# Mutating an antibody Fv at its interface with OR486

The target is OR486, a synthetic construct: MPSEEEEKRRAKQVAKEKILEQNPSSKVQVRRVQKQGNTIRVELEITENGKKTNITVEVEKQGNTFTVKRITETVGSLEHHHHHH

The starting Fv, with its heavy chain (HC) and light chain (LC) each numbered sequentially: VH: DVQLQESGPSLVKPSQTLSLTCSVTGDSLSNKAISWIRKFPGNRLEYMGFVKSYDSTTYNPSLKSRISITRDTSKNQYYLDLNSVTTEDTATYYCANFFIYYWGQGTLVTVSA VL: DIVLTQSPATLSVTPGNSVSLSCRASQSIDDDLHWYQQKSHESPRLLIKYADFHISGIPSRFSGSGSGTDFTLSINSVETEDFGMYFCQQLWDPPFTFGGGTKLEIK

Folding the sequences together gives this model.
Amino acid sequence: MPSEEEEKRRAKQVAKEKILEQNPSSKVQVRRVQKQGNTIRVELEITENGKKTNITVEVEKQGNTFTVKRITETVGSLEHHHHHH
Amino acid sequence: DVQLQESGPSLVKPSQTLSLTCSVTGDSLSNKAISWIRKFPGNRLEYMGFVKSYDSTTYNPSLKSRISITRDTSKNQYYLDLNSVTTEDTATYYCANFFIYYWGQGTLVTVSA
Amino acid sequence: DIVLTQSPATLSVTPGNSVSLSCRASQSIDDDLHWYQQKSHESPRLLIKYADFHISGIPSRFSGSGSGTDFTLSINSVETEDFGMYFCQQLWDPPFTFGGGTKLEIK
């Protein structure tokens, strides 16, 4: 049985692959990985042509299989708003 | 289960365009994005580029002025065109799925006068 | 472009002994590194993905380790069928470059 850290690493890899397949010209940075039961949320920042987009990928663990179940994207950059606070 | 097969000429003259086809069979995410890689004499591998469903390509900057990678989704075929070849382009050419887990058999292309 | 430097270029080993192959990246690539084996007249075969993930059907004597910039492929008790070329590849930023390779040969 993989440790929580191994599960998070696997989910990160699966999420990055899915996002890069859809956006292969982009730079993808993982910002946070959070486990909630059998769901692992991978928060990513995509940079393309200087534009940053925040994406959350929900990965579900079923046994030893990790599957992307949902992709949610936020338009614009949240980093600028955080810096003003 | 994914299968990839390269086809095209084995001999090309300098200054001509090298044109290869990758035929993909099997259902997988790899059917939507394909990479091209070549192996030179002396065992050096070079990532050439990829194409995905809707016009996005990424080319190795070393080839950018000469390379075109295209696809025909209705046929599950992907095409490599390399213009203005020289003897330095002699290599074994492979297609692979985007993440390069599955490789075609490879096709040797010799560029010779 | 991210440069991958593999060392040594050639590694001579007697079957039964263990070896380690090095791949060093010119910048951090997290764990986005694959290892391939290519024997003469064959297509490359994926051995390890994401630095240390074992691929089904690959003998357990192959293992990977590392993250960031320094990566190692280990072969425990080399067998005669293991001789050939070994390449690392990064999938952090396009173009997804390969290392120069290590030739594993019989001593």
């Amino acid at each position: 049985m993989p440790s929580e850290e191994e599960e998070k690493r696997r989910a990160k890899q699966v999420a990055k692959e899915k996002i890069l397949e859809q956006n292969p010209s982009s730079k993808v940075q993982v910002r946070r990985v959070q486990k909630q039961g059998n769901t692992i949320r991978v928060e990513l920042e995509i940079t393309e042509n200087g534009k940053k987009t925040n994406i959350t990928v929900e990965v579900e663990k079923q046994g030893n299989t990790f599957t992307v179940k949902r992709i949610t994207e936020t338009v614009g950059s949240l980093e600028h708003h955080h810096h003003h606070h | 289960d994914v299968q990839l097969q390269e086809s095209g000429p084995s001999l090309v003259k300098p200054s001509q365009t090298l044109s290869l086809t990758c035929s993909v069979t099997g259902d997988s995410l790899s059917n939507k994005a394909i990479s091209w890689i070549r192996k030179f004499p002396g065992n050096r591998l070079e990532y050439m580029g990829f194409v995905k469903s809707y016009d996005s390509t990424t080319y190795n900057p070393s080839l950018k002025s000469r390379i075109s990678i295209t696809r025909d989704t209705s046929k599950n075929q992907y095409y490599l065109d390399l213009n203005s070849v020289t003897t330095e382009d002699t290599a074994t050419y492979y297609c692979a799925n985007f993440f390069i887990y599955y490789w075609g058999q490879g096709t040797l292309v010799t560029v010779s006068a | 472009d991210i440069v991958l430097t593999q060392s040594p270029a050639t590694l001579s080993v007697t079957p039964g002994n263990s070896v380690s192959l090095s791949c060093r990246a010119s910048q951090s690539i997290d764990d986005d590194l694959h290892w391939y084996q290519q024997k003469s007249h064959e297509s490359p075969r994926l051995l390890i993905k994401y630095a240390d993930f074992h691929i089904s059907g690959i003998p357990s004597r192959f293992s990977g380790s590392g993250s960031g910039t320094d990566f190692t492929l280990s072969i425990n008790s080399v067998e005669t069928e293991d001789f050939g070329m070994y390449f690392c590849q990064q999938l952090w930023d396009p173009p997804f470059t390969f290392g120069g390779g290590t030739k594993l040969e019989i001593k």

All structures here are computer models, and every effect on binding is predicted from them rather than measured.

## HC CDR2 and LC CDR1 and CDR3

The first candidate is HC S53R, at a CDR2 serine that has no consistent contact with the target. It underperforms the starting design in silico, so that design remains the parent sequence. The mutant cannot be placed reliably on the target. A long, charged arginine may be hard to accommodate in place of a small serine, but there are no contacts to confirm this.

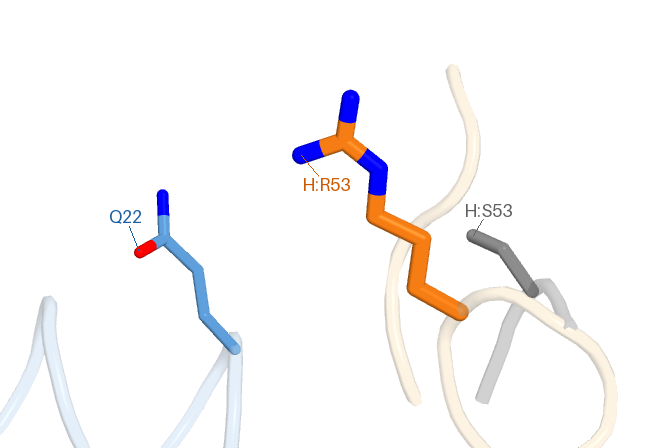
HC S53R is overlaid on the parent's pose near target Q22, with the old side chain gray, the new one orange and the target blue, as in all the close-ups. Throughout, dashed lines are the polar contacts of just the one model drawn; the text counts only contacts that most of the models share.

LC D93Y replaces a CDR3 aspartate that only grazes target K27. The mutation is predicted to be deleterious and is dropped. No dependable model of the complex emerges. One possibility is that a small acid suits the neighborhood of this lysine better than a bulky, neutral ring.

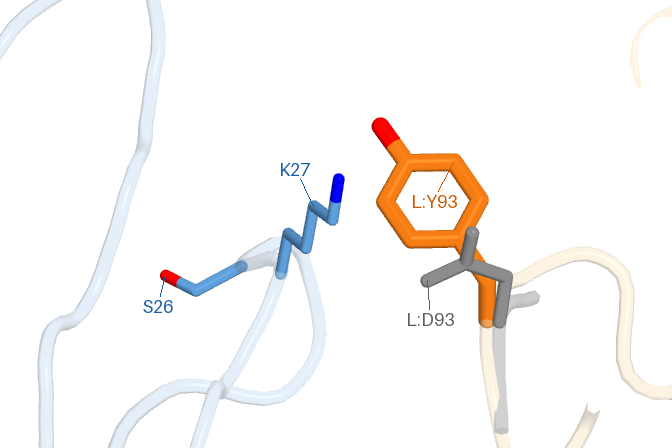
LC D93Y is shown with target S26 and K27.

In CDR1, LC D30N alters an aspartate that forms a salt bridge with target K12. This candidate scores below the parent sequence, and its position on the target is uncertain. Asparagine keeps roughly the shape of aspartate while removing the charge, but without a trustworthy structure the loss cannot be pinned on the missing salt bridge.

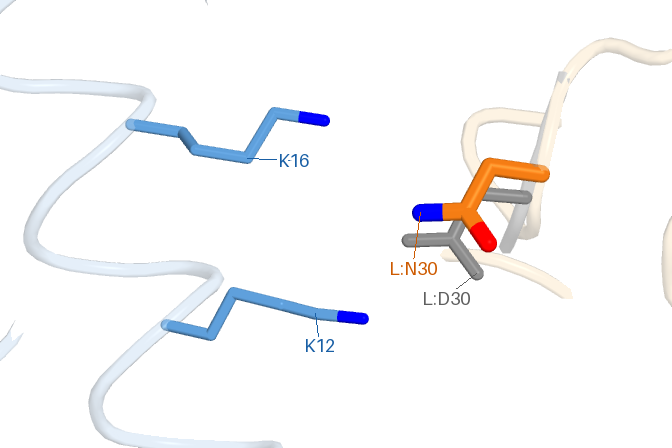
LC D30N is overlaid on the parent's pose beside target K12 and K16.

LC L91R + LC F96Y changes two CDR3 residues, neither in steady contact with the target. The pair is predicted to bind more tightly and becomes the parent sequence. LC R91 now just reaches target E17, and LC Y96 brushes target P24. A positive charge near the glutamate could help, as could a ring lengthened by a hydroxyl group. Both contacts are light, however, and neither mutation can be credited separately.

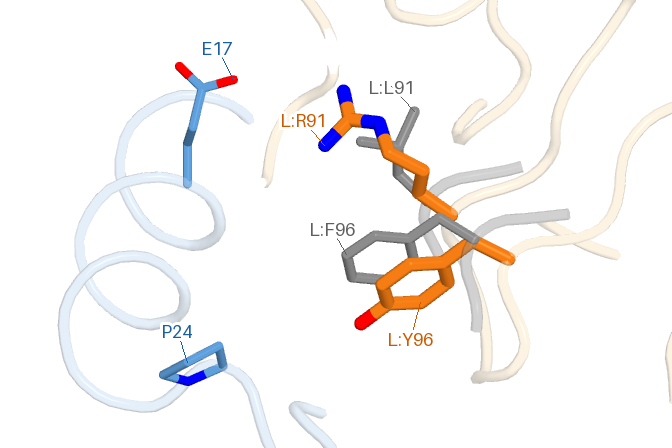
LC L91R + LC F96Y is shown with target E17 and P24.

HC S56T + LC D30S alters two polar contacts: the hydrogen bond from HC S56 in CDR2 to target S25, and the salt bridge from LC D30 to target K12. The combination is predicted to be neutral and is not kept. HC T56 only skims target S25, and LC S30 has no lasting partner. Unless the mutations offset each other, both interactions seem dispensable in this background, so lost charge alone is a doubtful explanation for LC D30N.

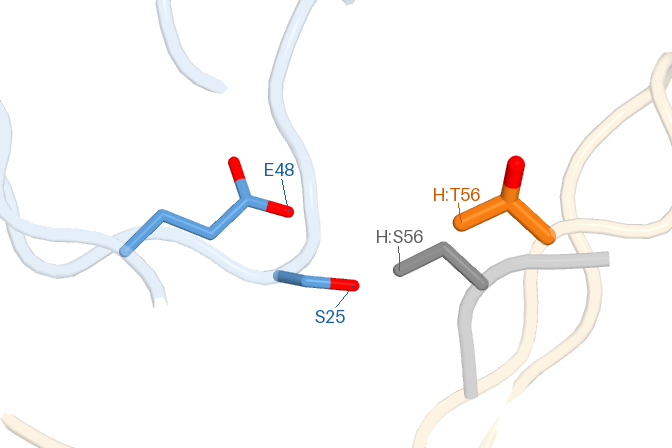
HC S56T is shown with target S25 and E48.

## HC CDR3 and the edges of the interface

HC F99D puts an acid in place of a CDR3 phenylalanine that lies against target E17, L20 and E21. The result is a predicted loss, and the phenylalanine stays. The modelling settles on no clear binding arrangement. Aspartate probably gives up packing against the leucine and the carbon stems of the glutamates, while bringing a negative charge close to two others.

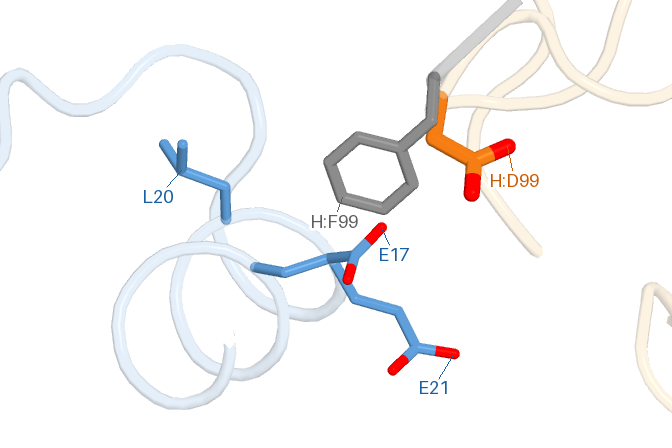
HC F99D is shown with target E17, L20 and E21.

HC N31Y + HC T58V pairs a CDR1 asparagine that has no regular target contact with a CDR2 threonine that lightly touches target S25. The candidate scores level with the parent sequence, which is retained. HC V58 packs against target S25, while HC Y31 finds no partner. Valine is close to threonine in shape, with a methyl replacing the hydroxyl, and its closer contact brings no evident gain in this pairing.

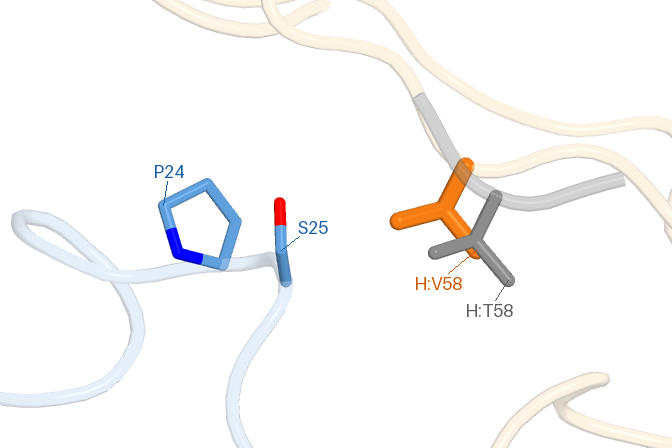
HC T58V is shown with target P24 and S25.

Next comes HC L29Q + LC I55M, in HC CDR1 and LC CDR2, where neither original residue engages the target consistently. This candidate outperforms the parent sequence in silico, and both mutations are carried forward. The new side chains make no steady target contact either, so contacts do not explain the gain. An effect on loop shape is conceivable, from either mutation or both.

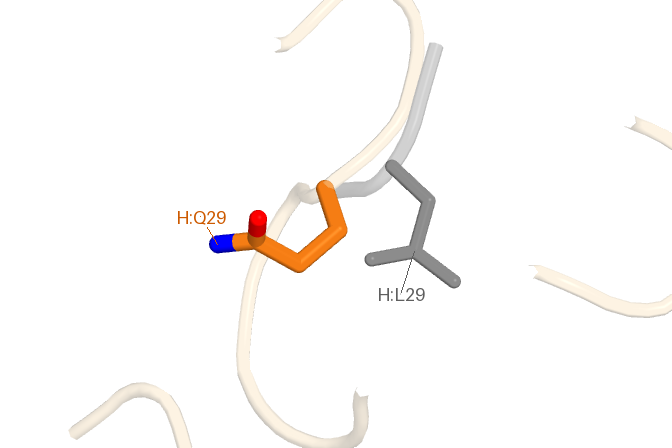
HC L29Q is shown with no target residue near enough to draw.

## LC CDR3 and the two CDR2 loops

LC W92L shrinks a CDR3 tryptophan that makes only glancing contact with target K16. It is predicted to be beneficial and joins the parent sequence. LC L92 packs against K27 on a target strand, and its neighbor LC D93 now does too. LC D31 gains a salt bridge to target K16 while giving up its salt bridge to target R9 and its hydrogen bond to target Q13. HC K32 also loses a salt bridge to target E21. The smaller side chain plausibly lets the loop settle against the strand, a fit that seems to outweigh the polar contacts lost.

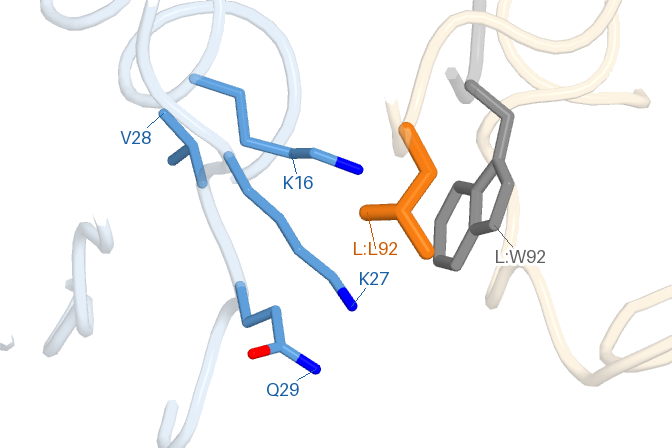
LC W92L is shown with target K16, K27, V28 and Q29.

HC K52R + LC Y50R places an arginine in each CDR2. In the parent sequence, HC K52 rests on target P24, and LC Y50 lies across target Q13 and E17, hydrogen bonding to the latter. The candidate scores far below the parent and yields no reliable bound structure. Losing the flat tyrosine ring from the helix, or crowding the proline with a broader charged group, could each be costly, but the two effects cannot be separated.

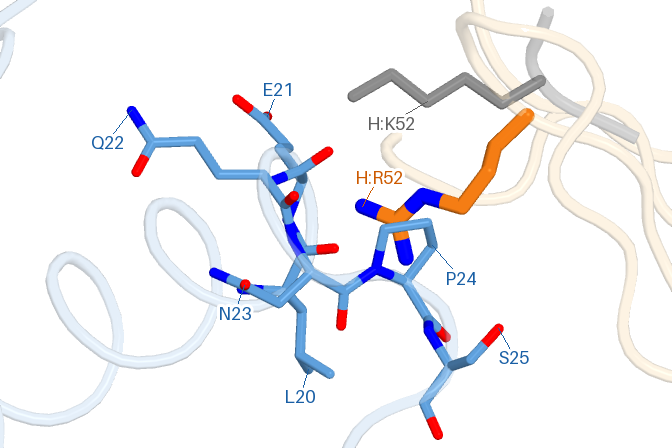
HC K52R is overlaid on the parent's pose beside target L20, E21, Q22, N23, P24 and S25.

LC P94L replaces a CDR3 proline that has no stable contact with the target. The mutant is predicted to bind more tightly and takes over as the parent sequence. LC L94 packs against target S25, and HC Y101 gains packing against target E17. Leucine probably reaches a surface that the compact proline cannot, and freeing the backbone from the proline ring may also help.

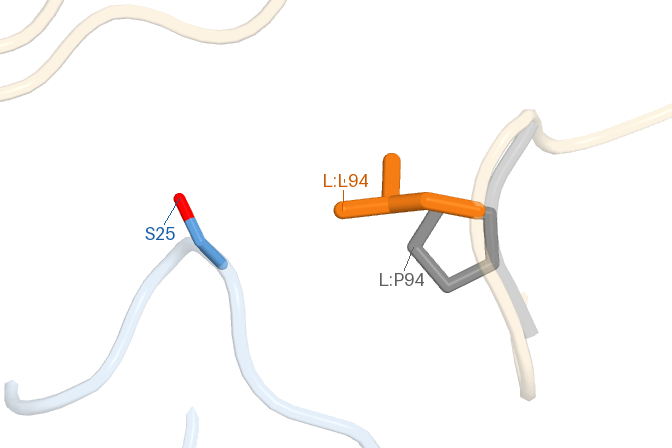
LC P94L is shown with target S25.

## Around the target's helix and adjoining loop

LC K49R changes a framework lysine that, in the current parent sequence, forms a salt bridge with target E17. The candidate is predicted to bind more weakly and is set aside. LC R49 lacks the bridge and only grazes target Q13, although LC F53 picks up packing against target R9. The charge is unchanged, which suggests that arginine's larger, flatter tip fits this site less well than lysine's.

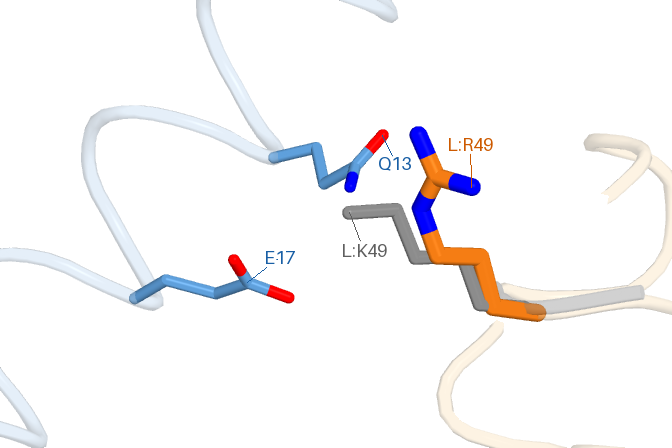
LC K49R is shown with target Q13 and E17.

HC F98V trims a CDR3 phenylalanine that spans target L20 and P24. It underperforms in silico and is not adopted. Valine keeps the contact with target P24 but no longer reaches L20. Although HC F50 gains packing against target S25, HC K52 loses its hydrogen bond to the backbone of target E21, HC T58 loses one to target S25, and HC Y101 stops packing against target E17. A nonpolar residue here apparently needs enough reach to join helix and loop, which may also steady the surrounding contacts.

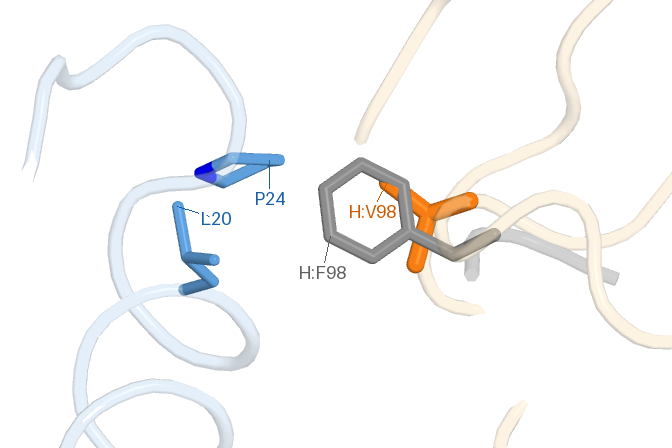
HC F98V is shown with target L20 and P24.

HC S56N revisits the CDR2 serine, which at this stage just brushes target P24. Predicted binding is about the same, and the parent sequence stands. HC N56 packs against target P24, and HC F50 adds contact with target S25. Taken with the earlier threonine candidate, this suggests a position that tolerates several small polar residues.

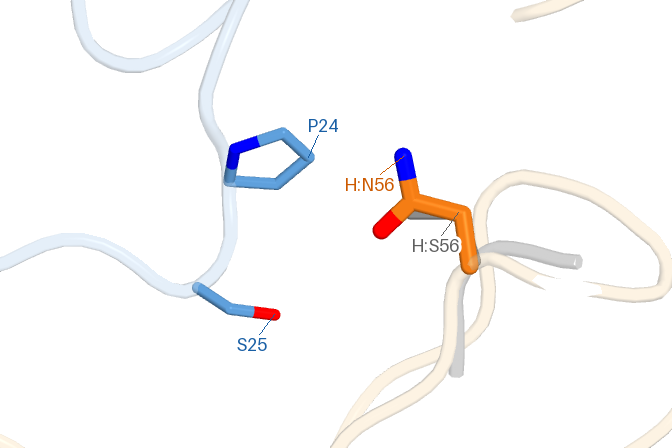
HC S56N is shown with target P24 and S25.

LC D32N removes the charge from a CDR1 aspartate that forms a salt bridge with target K16. The candidate scores on a par with the parent sequence and is not carried forward. LC N32 holds target K16 through a hydrogen bond, while LC D30 loses its bridge to target K12. A neutral hydrogen bond partner seems sufficient, perhaps because LC D31 still offers the lysine a negative charge.

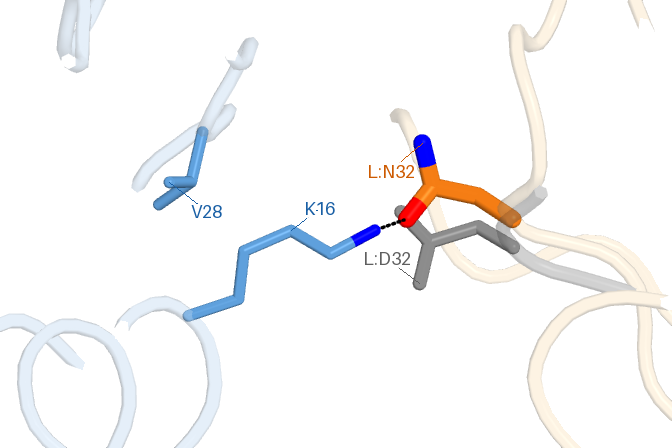
LC D32N is shown with target K16 and V28.

HC F99M + LC K49R changes two partners of target E17: the phenylalanine that covers it along with target L20 and E21, and the lysine that pairs with its charge. The combination is predicted to be deleterious. Yet HC M99 packs against the same residues, and LC R49 both packs against target E17 and keeps the salt bridge. New bridges link HC K52 to target E48 and LC D30 to target K16, and HC F50 meets target S25, while HC K52 loses its hydrogen bond to the backbone of target E21. These contacts do not readily explain the result. Since LC K49R is a predicted loss by itself, methionine cannot be judged from this pair.

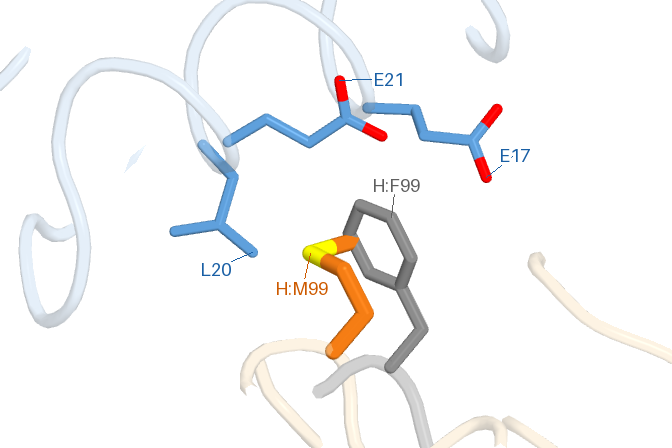
HC F99M is shown with target E17, L20 and E21.

HC S56N + LC K49R combines mutations at the serine that skims target P24 and the lysine bridged to target E17. It scores below the parent sequence. HC N56 again packs against target P24, but LC R49 loses the bridge and sits near the like charge of target R10. The single mutants point to the arginine as the likely cause. Its contacts vary among candidates, so a generally poorer fit is a safer inference than any one repulsion.

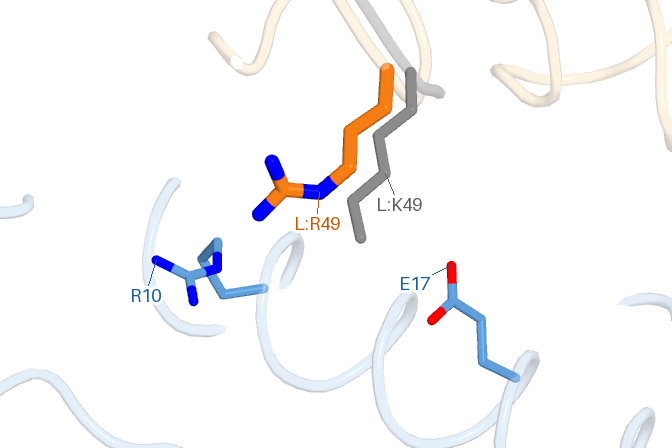
LC K49R is shown with target R10 and E17.

HC Y54N + LC K49R replaces a CDR2 tyrosine with no persistent target contact, along with the same lysine partner of target E17. The predicted loss is large. HC N54 has no steady partner, LC R49 again lies close to target R10, and HC Y101 loses its packing against target E17. The drop exceeds that of LC K49R alone, hinting that the tyrosine matters indirectly, perhaps by supporting its loop, although HC Y54N is not tested alone.

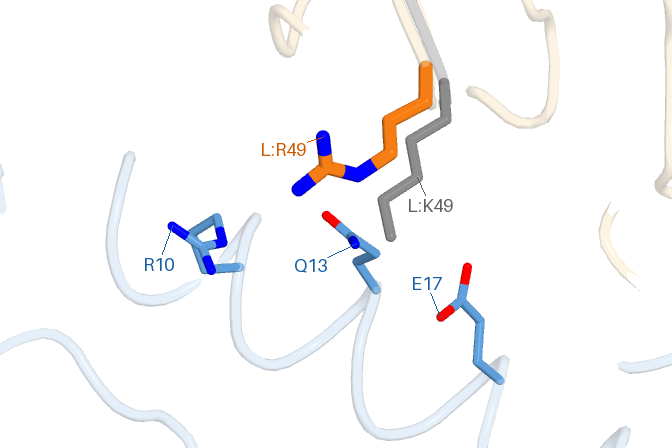
LC K49R is shown with target R10, Q13 and E17.

## The whole interface

The best design is the parent sequence established by LC P94L, which also carries HC L29Q + LC I55M + LC L91R + LC W92L + LC F96Y. It scores far above the starting Fv, and its interface is modelled with confidence.

Its sequence is: VH: DVQLQESGPSLVKPSQTLSLTCSVTGDSQSNKAISWIRKFPGNRLEYMGFVKSYDSTTYNPSLKSRISITRDTSKNQYYLDLNSVTTEDTATYYCANFFIYYWGQGTLVTVSA VL: DIVLTQSPATLSVTPGNSVSLSCRASQSIDDDLHWYQQKSHESPRLLIKYADFHMSGIPSRFSGSGSGTDFTLSINSVETEDFGMYFCQQRLDLPYTFGGGTKLEIK

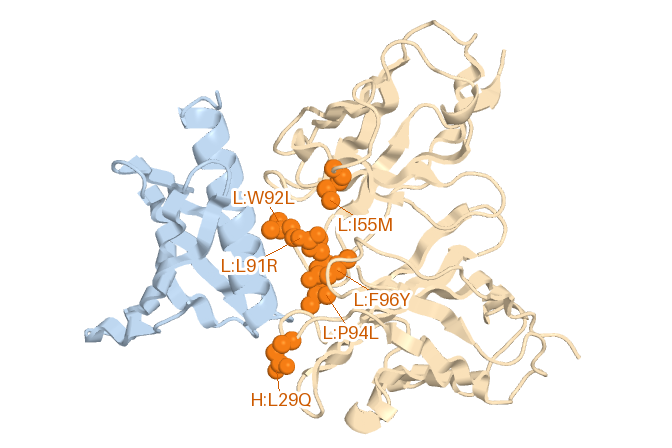
The final complex is shown with the target pale blue, the binder pale orange and the side chains that differ from the start as orange spheres.

The predictions favor a binder that covers target L20 and P24 with large nonpolar side chains. HC F98 and HC F99 do this, with HC F50 and HC K52 also resting on the proline. Target E17 is met by the rings of HC Y101 and LC Y50 and by the charge of LC K49, where lysine is consistently preferred to arginine. In LC CDR3, the favored residues are leucines at 92 and 94, against target K27 and S25 respectively, with LC D93 between them forming a salt bridge to that lysine.

The target's basic R9, K12 and K16 are matched by the acids LC D52, D30, D31 and D32, though not every salt bridge appears necessary. LC position 32 accepts asparagine, as does HC position 56.

The predictions argue against shrinking HC F98 to valine, putting an acid at HC F99, and making LC K49R, LC D93Y, LC D30N or HC S53R. They strongly disfavor the pairs HC K52R + LC Y50R and HC Y54N + LC K49R. Overall, they favor side chains whose size and shape suit each patch of OR486, since a matching charge or an added contact does not by itself bring a predicted gain.